# Fitting a minibinder to a Pseudomonas HDOD protein

How does a small protein cover an oily surface while satisfying the charges and backbone groups around it? Burying nonpolar side chains is generally favorable, but polar groups stripped of water need new partners. This site on an HDOD domain-containing protein from Pseudomonas poses both problems to a 64-residue minibinder.

Target sequence: MKALPDAPGIDMPTYWKMGLHTAFMASALAESIGTERDIAFTTGLMQGIGALLIHLVMPDEACTVVQSVDAFDLAGRRAVEQAQLGFDNAEVGAELLKRWKFPTPIQKALLTYSNRSPLPDILGQLLSVSSTYAYGVVMGLDRSSLADRVDPEIAKSLGLSHDLLDSCRQRVSESVLMIG

Starting binder: MKIYTEEEIEEKLENDFSEEIRKQAKGKIKAVKKSKNLSDETKLTALNYLLNLFILVDKYEKKK

Modelled complex:
């Protein structure tokens, strides 16, 4: 029994949790490394908008995509989307944010955060780490393994230790109260 | 994205959604409002983003 609005192929309660968790984690990480919290929060919050739009506008195609990849693996689904649709969730999201006149750095972060070489800029790196942690927490992965899922080159670039990452995760859990 | 004032956000939450959706939306809005580390401008942007998404999802669900 689902009383919330729904989009085919994507669990909306999980979608909202992912967005908020990513936003708060990105903000906490930005604060910890001494960079701008507000833009990091906004970037994390908006990461999933393209995927949501694909599910709302093209539900049959979205449902086919998620047969091959987890709906909330936003980076991983890009290749499947490119192969099946000719475009991906990051491109859709960046275009929508461009039309909504959000700053170019946020648009770029959506497009590049999943890049491995060259590394994205700081905002993209924050998005990469925060989305990794949000996915792990929301999907119930073992918390002791979350730091190991972070790209070691990004961890080095941002100066993130396992202790700092766990401290940020803990603060996010306390702030959000796992709504929903 | 449509931009609502704080008062308009509260009004739409009370009037435009089912009780279950309203409860879920209010919880997420509360988490944003209670943040000590975000500017008021960022909070309002986040609240507008969330409200626009709830409205959008609700519209597409009804089309099904």
């Amino acid at each position: 029994m689902k009383a919330l609005p729904d989009a085919p192929g994507i669990d909306m309660p999980t979608y909202w949790k992912m967005g908020l968790h990513t936003a708060f984690m990105a903000s906490a990480l930005a604060e910890s490394i001494g960079t701008e919290r507000d833009i990091a929060f906004t970037t994390g919050l908006m990461q999933g908008i393209g995927a949501l739009l694909i599910h709302l506008v093209m539900p049959d195609e979205a449902c086919t995509v998620v047969q091959s990849v987890d709906a909330f693996d936003l980076a991983g689904r890009r290749a499947v989307e490119q192969a099946q649709l000719g475009f991906d969730n990051a491109e859709v999201g960046a275009e929508l944010l461009k039309r909504w006149k959000f700053p170019t750095p946020i648009q770029k972060a959506l497009l590049t955060y999943s890049n491995r070489s060259p590394l994205p800029d700081i905002l993209g790196q924050l998005l990469s780490v925060s989305s990794t942690y949000a996915y792990g927490v929301v999907m119930g992965l073992d918390r002791s393994s979350l730091a190991d899922r972070v790209d070691p080159e990004i961890a080095k670039s941002l100066g993130l230790s396992h202790d700092l990452l766990d401290s940020c995760r803990q603060r996010v859990s306390e702030s959000v109260l796992m709504i929903g | 994205m449509k931009i609502y004032t704080e008062e308009e956000i509260e009004e739409k939450l009370e009037n435009d959604f089912s009780e279950e959706i309203r409860k879920q939306a209010k919880g997420k809005i509360k988490a944003v409002k209670k943040s000590k580390n975000l500017s008021d401008e960022t909070k309002l942007t986040a609240l507008n983003y969330l409200l626009n998404l709830f409205i959008l999802v609700d519209k597409y669900e009804k089309k099904k």

All structures and binding effects here are computed, and none is measured. Each design is compared with the parent sequence, meaning the best binder so far, and every swap is in the binder.

## Q24->M, L53->M and E61->Y

Binder Q24 touches target L4, L53 rests against target W16, I49 and L52, and E61 meets target P5 and hydrogen-bonds to the D6 backbone. Do Q24->M, L53->M and E61->Y together weaken or strengthen binding?

Neither; predicted binding is steady, so the parent sequence stays. M24 adds target W16, M53 trades target L52 for W100, and Y61 lies along target D6, A7, P8 and L56 without the hydrogen bond. Gains and losses may cancel.

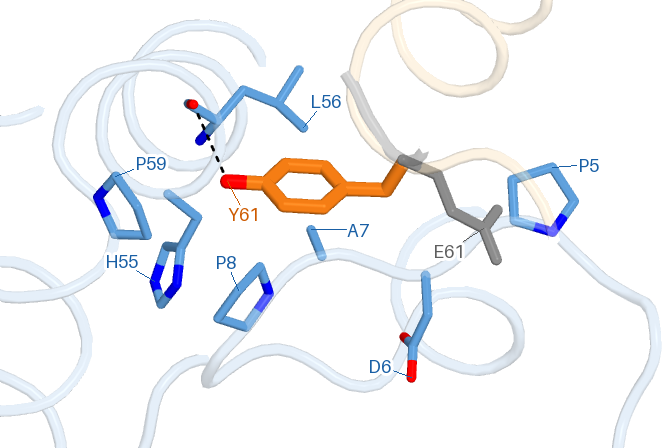
E61->Y near target D6, A7, P8 and L56, with the old side chain gray, the new one orange and target residues blue. These views use one predicted model apiece and draw its polar contacts as dashes; only those that persist from model to model count as bonds in the text.

## K64->R

Binder K64 touches target P8 and hydrogen-bonds to the D6 backbone. Is K64->R a help, a hindrance or neither?

A predicted help, and it is carried forward. R64 keeps both contacts and adds a salt bridge to target D6, while binder D58 reaches target P5. Arginine's broad charged tip probably engages backbone and carboxylate together more easily than lysine can.

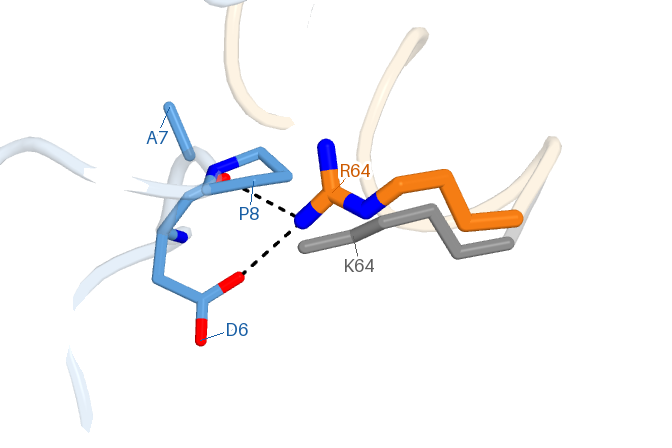
K64->R beside target D6, A7 and P8.

## K28->A

Binder K28 lies against target W16 and L20. Does K28->A weaken binding?

No, modelled binding looks unaffected, and the parent sequence keeps lysine. A28 only grazes target L20 and I179, but binder Q24 gains a hydrogen bond to target W16, which may compensate.

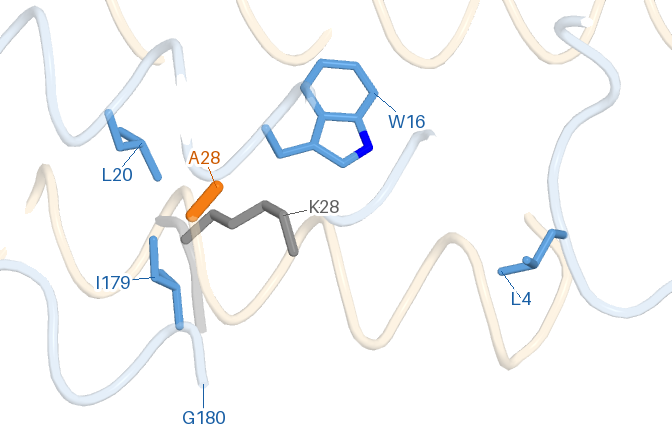
K28->A near target W16, L20 and I179.

## M1->F

The binder's first residue sits against target W100 and F102. Does M1->F make a better or a worse binder?

A worse one, by prediction, so methionine stays. F1 touches the same partners, leaving the decline unexplained, though a flexible chain may fit these rings more comfortably.

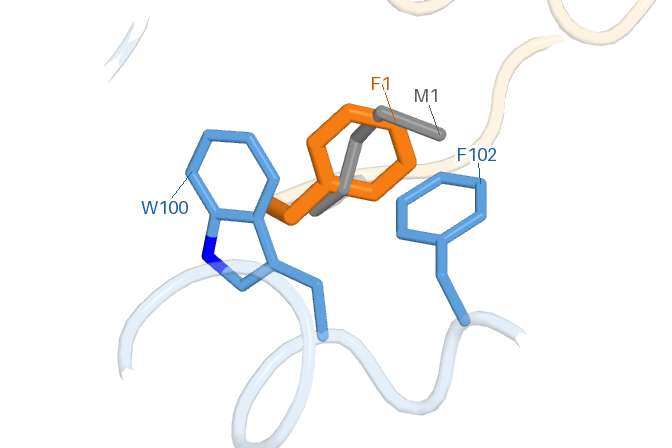
M1->F beside target W100 and F102.

## D58->E

Binder D58, in helix 3, touches target P5. Is D58->E worth keeping?

Not especially; computed binding barely changes, and the swap is dropped. E58 has the same charge and partner, so its extra length seems to add little.

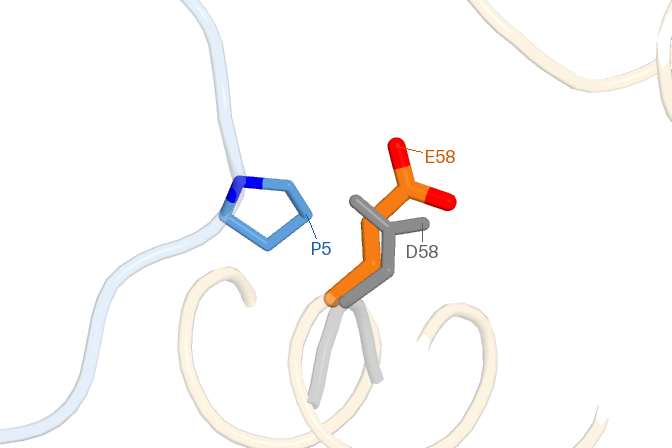
D58->E beside target P5.

## K28->Q

In helix 2, binder K28 still leans on target W16 and L20. Does K28->Q weaken or strengthen binding?

It greatly weakens predicted binding and is discarded. The binder cannot be placed reliably, so no contacts explain the result. Since alanine is tolerated here, losing lysine's charge or length is unlikely to be the whole reason.

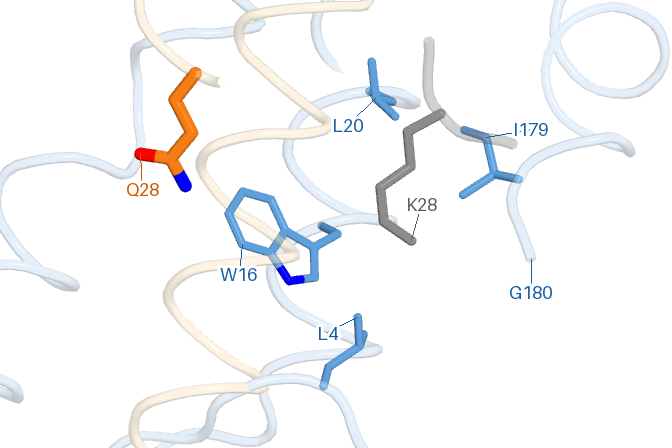
K28->Q laid onto the parent sequence's pose, near target W16, L20 and I179.

## I21->K, Y49->I and L53->F

Binder I21 touches target P5, Y49 covers target L45, M46 and W100, and L53 meets target W16, I49 and L52. Do I21->K, Y49->I and L53->F help, hinder or do neither?

They are predicted to hinder severely, and none is kept. K21 has no stable partner, I49 trades target W100 for F102, and F53 adds target Y15, M46 and W100 but leaves L52. Several contacts elsewhere disappear. The new charge or bulky ring may disturb the fit, but this design cannot separate the swaps.

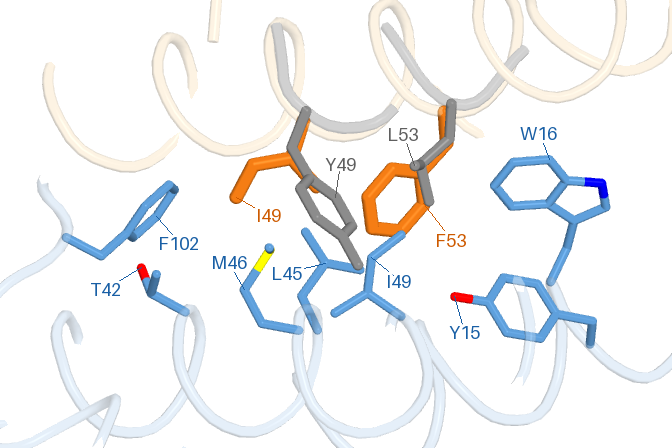
L53->F and Y49->I among target Y15, W16, L45, M46, I49 and F102.

## L38->R

L38, in a binder loop, rests on target F41. Does L38->R weaken binding?

Yes, sharply in the prediction, so leucine stays. No trustworthy bound arrangement emerges. A long, charged side chain plausibly suits this aromatic patch less than compact, oily leucine, especially with target R37 nearby.

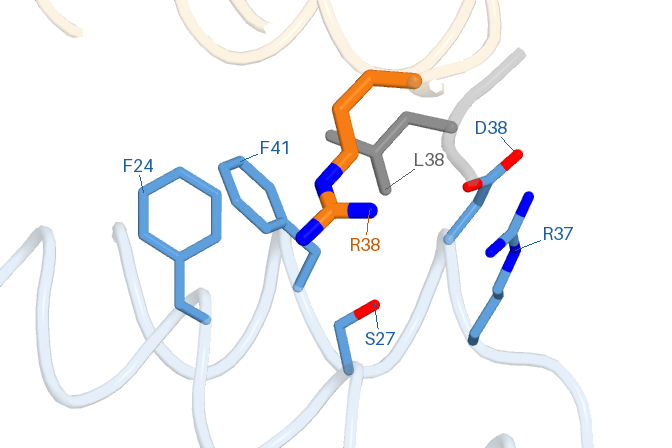
L38->R near target F24, R37, D38 and F41.

## L53->G

Binder L53 reaches from helix 3 to target W16, I49 and L52. Is the binder better or worse with L53->G?

Far worse, as modelled, and the swap is rejected. G53 only brushes target W16, and hydrogen bonds to target E31 and D6 vanish elsewhere. Glycine probably leaves a cavity and may loosen the helix.

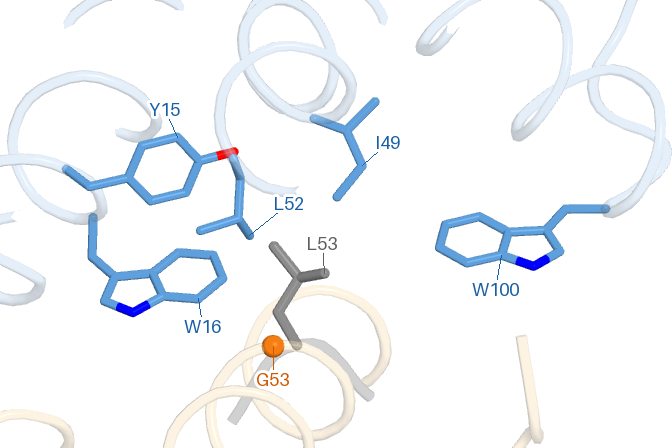
L53->G among target W16, I49 and L52.

## A31->I

Binder A31, in helix 2, scarcely reaches target F24, S175 and I179. Would A31->I be worth keeping?

Yes, predicted binding improves, and it joins the parent sequence. I31 settles against target F24, M178 and I179, and binder S35 also meets F24. The larger nonpolar side chain likely fills spare room, outweighing some contacts lost elsewhere.

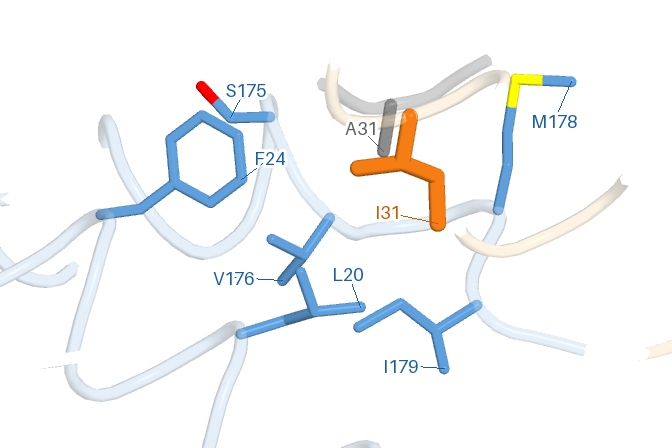
A31->I near target F24, M178 and I179.

## K28->A, L50->G and Y60->I

Binder K28 touches target W16 and L20, L50 also meets W16, and Y60 covers target L56 and V57. Do K28->A, L50->G and Y60->I weaken or strengthen binding?

They weaken computed binding greatly, so the parent sequence stands. A28 and G50 make only glancing contact, I60 loses target V57, and binder L56 parts from target L56. Shrinking several side chains at once probably removes too much nonpolar contact, though no single swap can be blamed.

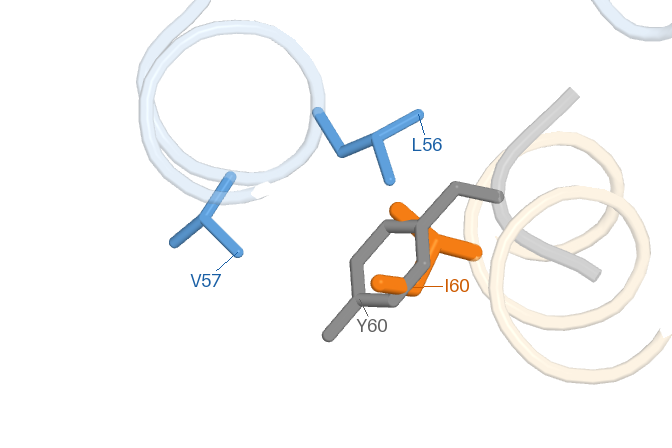
Y60->I beside target L56 and V57.

## G27->E, Y49->I and L50->G

Binder G27 has no regular target partner, Y49 contacts target L45, M46, I49 and W100, and L50 touches target W16. Are G27->E, Y49->I and L50->G a help or a hindrance?

Neither, really; predicted binding is comparable, and they are not adopted. E27 stays free, binder I49 meets target L45, M46 and F102, and G50 skims target W16. New contacts with target L4, P5 and R37 may offset the losses. This tolerance suggests that neither Y49->I nor L50->G alone explains the earlier steep declines.

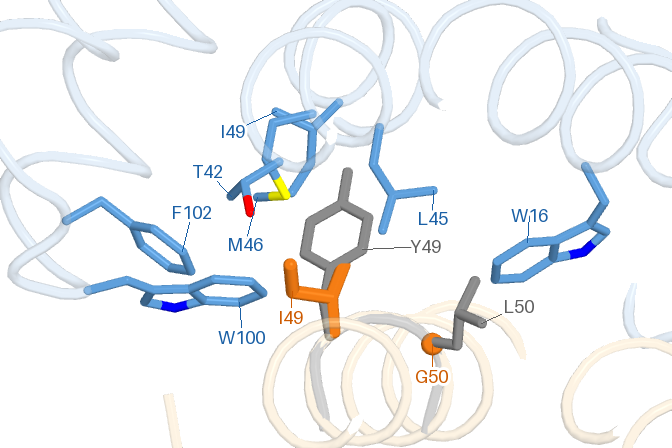
Y49->I and L50->G near target W16, L45, M46, W100 and F102.

## G27->E, N37->G and L47->M

Binder G27 and L47 make no lasting target contact, while loop residue N37 grazes target E31, R37 and D38. Do G27->E, N37->G and L47->M weaken binding?

No, they are predicted to strengthen it, and all three are carried forward. The G37 backbone hydrogen-bonds to target R37, E27 brushes target M178, and M47 has no steady partner. Glycine may let the loop turn more comfortably, and glutamate may stabilize helix 2, but the credit belongs to the group.

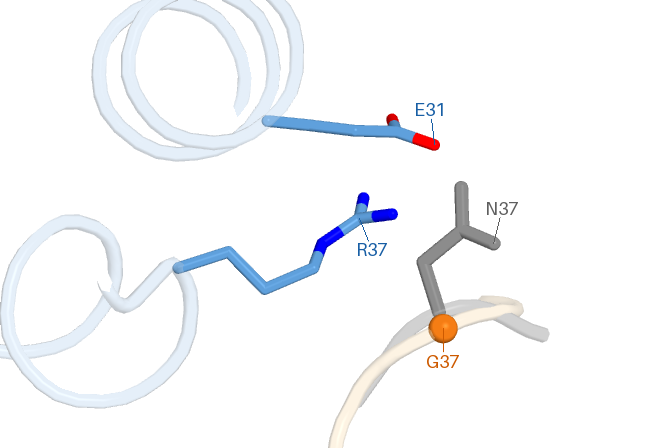
N37->G beside target E31 and R37.

## L56->I

Binder L56, in helix 3, touches the target's own L56. Does L56->I give a better or a worse binder?

Neither; it stays comparable in the prediction, and leucine remains. I56 meets target W100 instead, apparently exchanging one nonpolar contact for another of similar value.

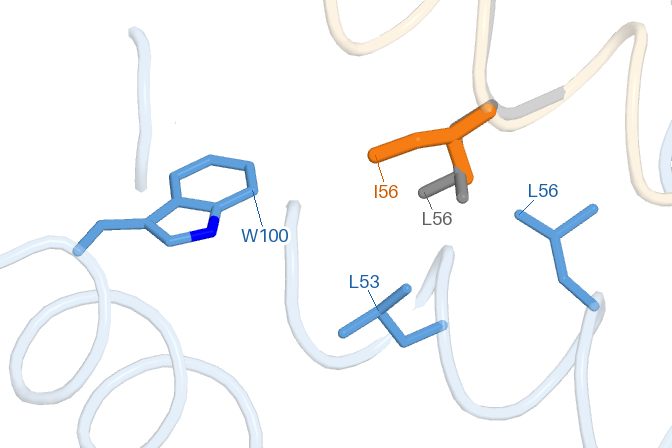
L56->I near target L53, L56 and W100.

## L50->M

Binder L50 lies against target W16. Is L50->M worth adopting?

Not especially; expected binding hardly moves, and the parent sequence is unchanged. M50 keeps target W16 and adds L20. Since a design with glycine here also holds steady, this position may contribute little.

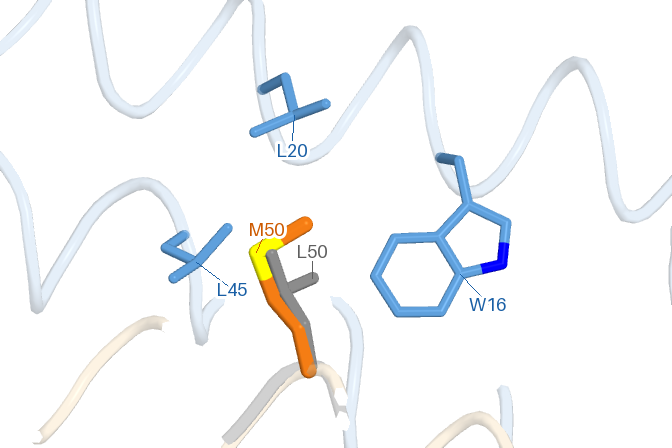
L50->M near target W16, L20 and L45.

## V57->I

Binder V57 nestles among target P5, D6, L52 and L56. Does V57->I weaken or strengthen binding?

Neither; modelled binding holds level, and valine stays. I57 trades target D6 for W16, while binder K28 loses target L20. The extra carbon seems to fit without a net benefit.

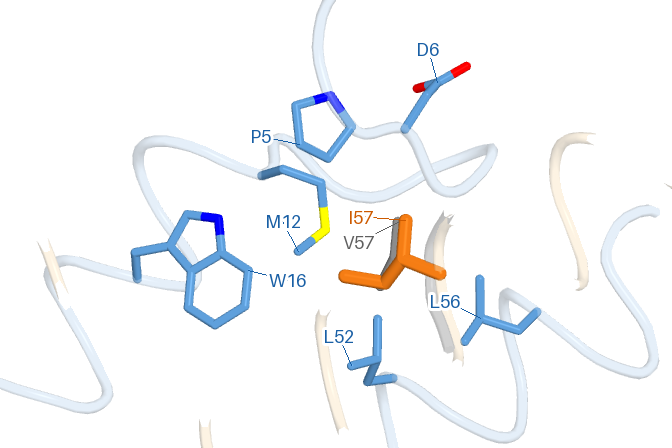
V57->I among target P5, D6, W16, L52 and L56.

## What does this target want from a binder?

The best design combines G27->E, A31->I, N37->G, L47->M and K64->R. It is predicted to bind far better than the starting binder, with a confidently modelled interface.

Final binder: MKIYTEEEIEEKLENDFSEEIRKQAKEKIKIVKKSKGLSDETKLTAMNYLLNLFILVDKYEKKR

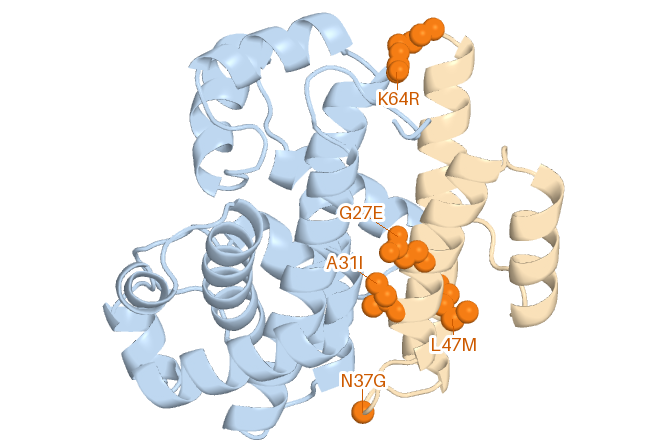
The final complex, with the target pale blue, the binder pale orange and side chains that differ from the start as orange spheres.

The predictions favor a nonpolar face on binder helix 3, where Y49, L53, F54, V57 and Y60 cover the target surface around W16, I49, L52 and L56. Binder position 53 appears to need a substantial side chain such as leucine, with methionine tolerated in one combination. Elsewhere on the binder, they favor isoleucine at 31 against target F24 and I179, leucine at 38 against target F41, and methionine at 1 against target W100 and F102.

At the polar edges, the favored design pairs binder R64 with target D6, binder S39 and T42 with target D38, and the binder G37 backbone with target R37. That glycine is supported only alongside E27 and M47.

The predictions disfavor glycine at binder position 53, arginine at 38, glutamine at 28 and, less severely, phenylalanine at 1. They also argue against shrinking positions 28, 50 and 60 together, or combining I21->K, Y49->I and L53->F. Conservative swaps at 50, 56, 57 and 58 change little, so an added contact alone is no promise of stronger predicted binding.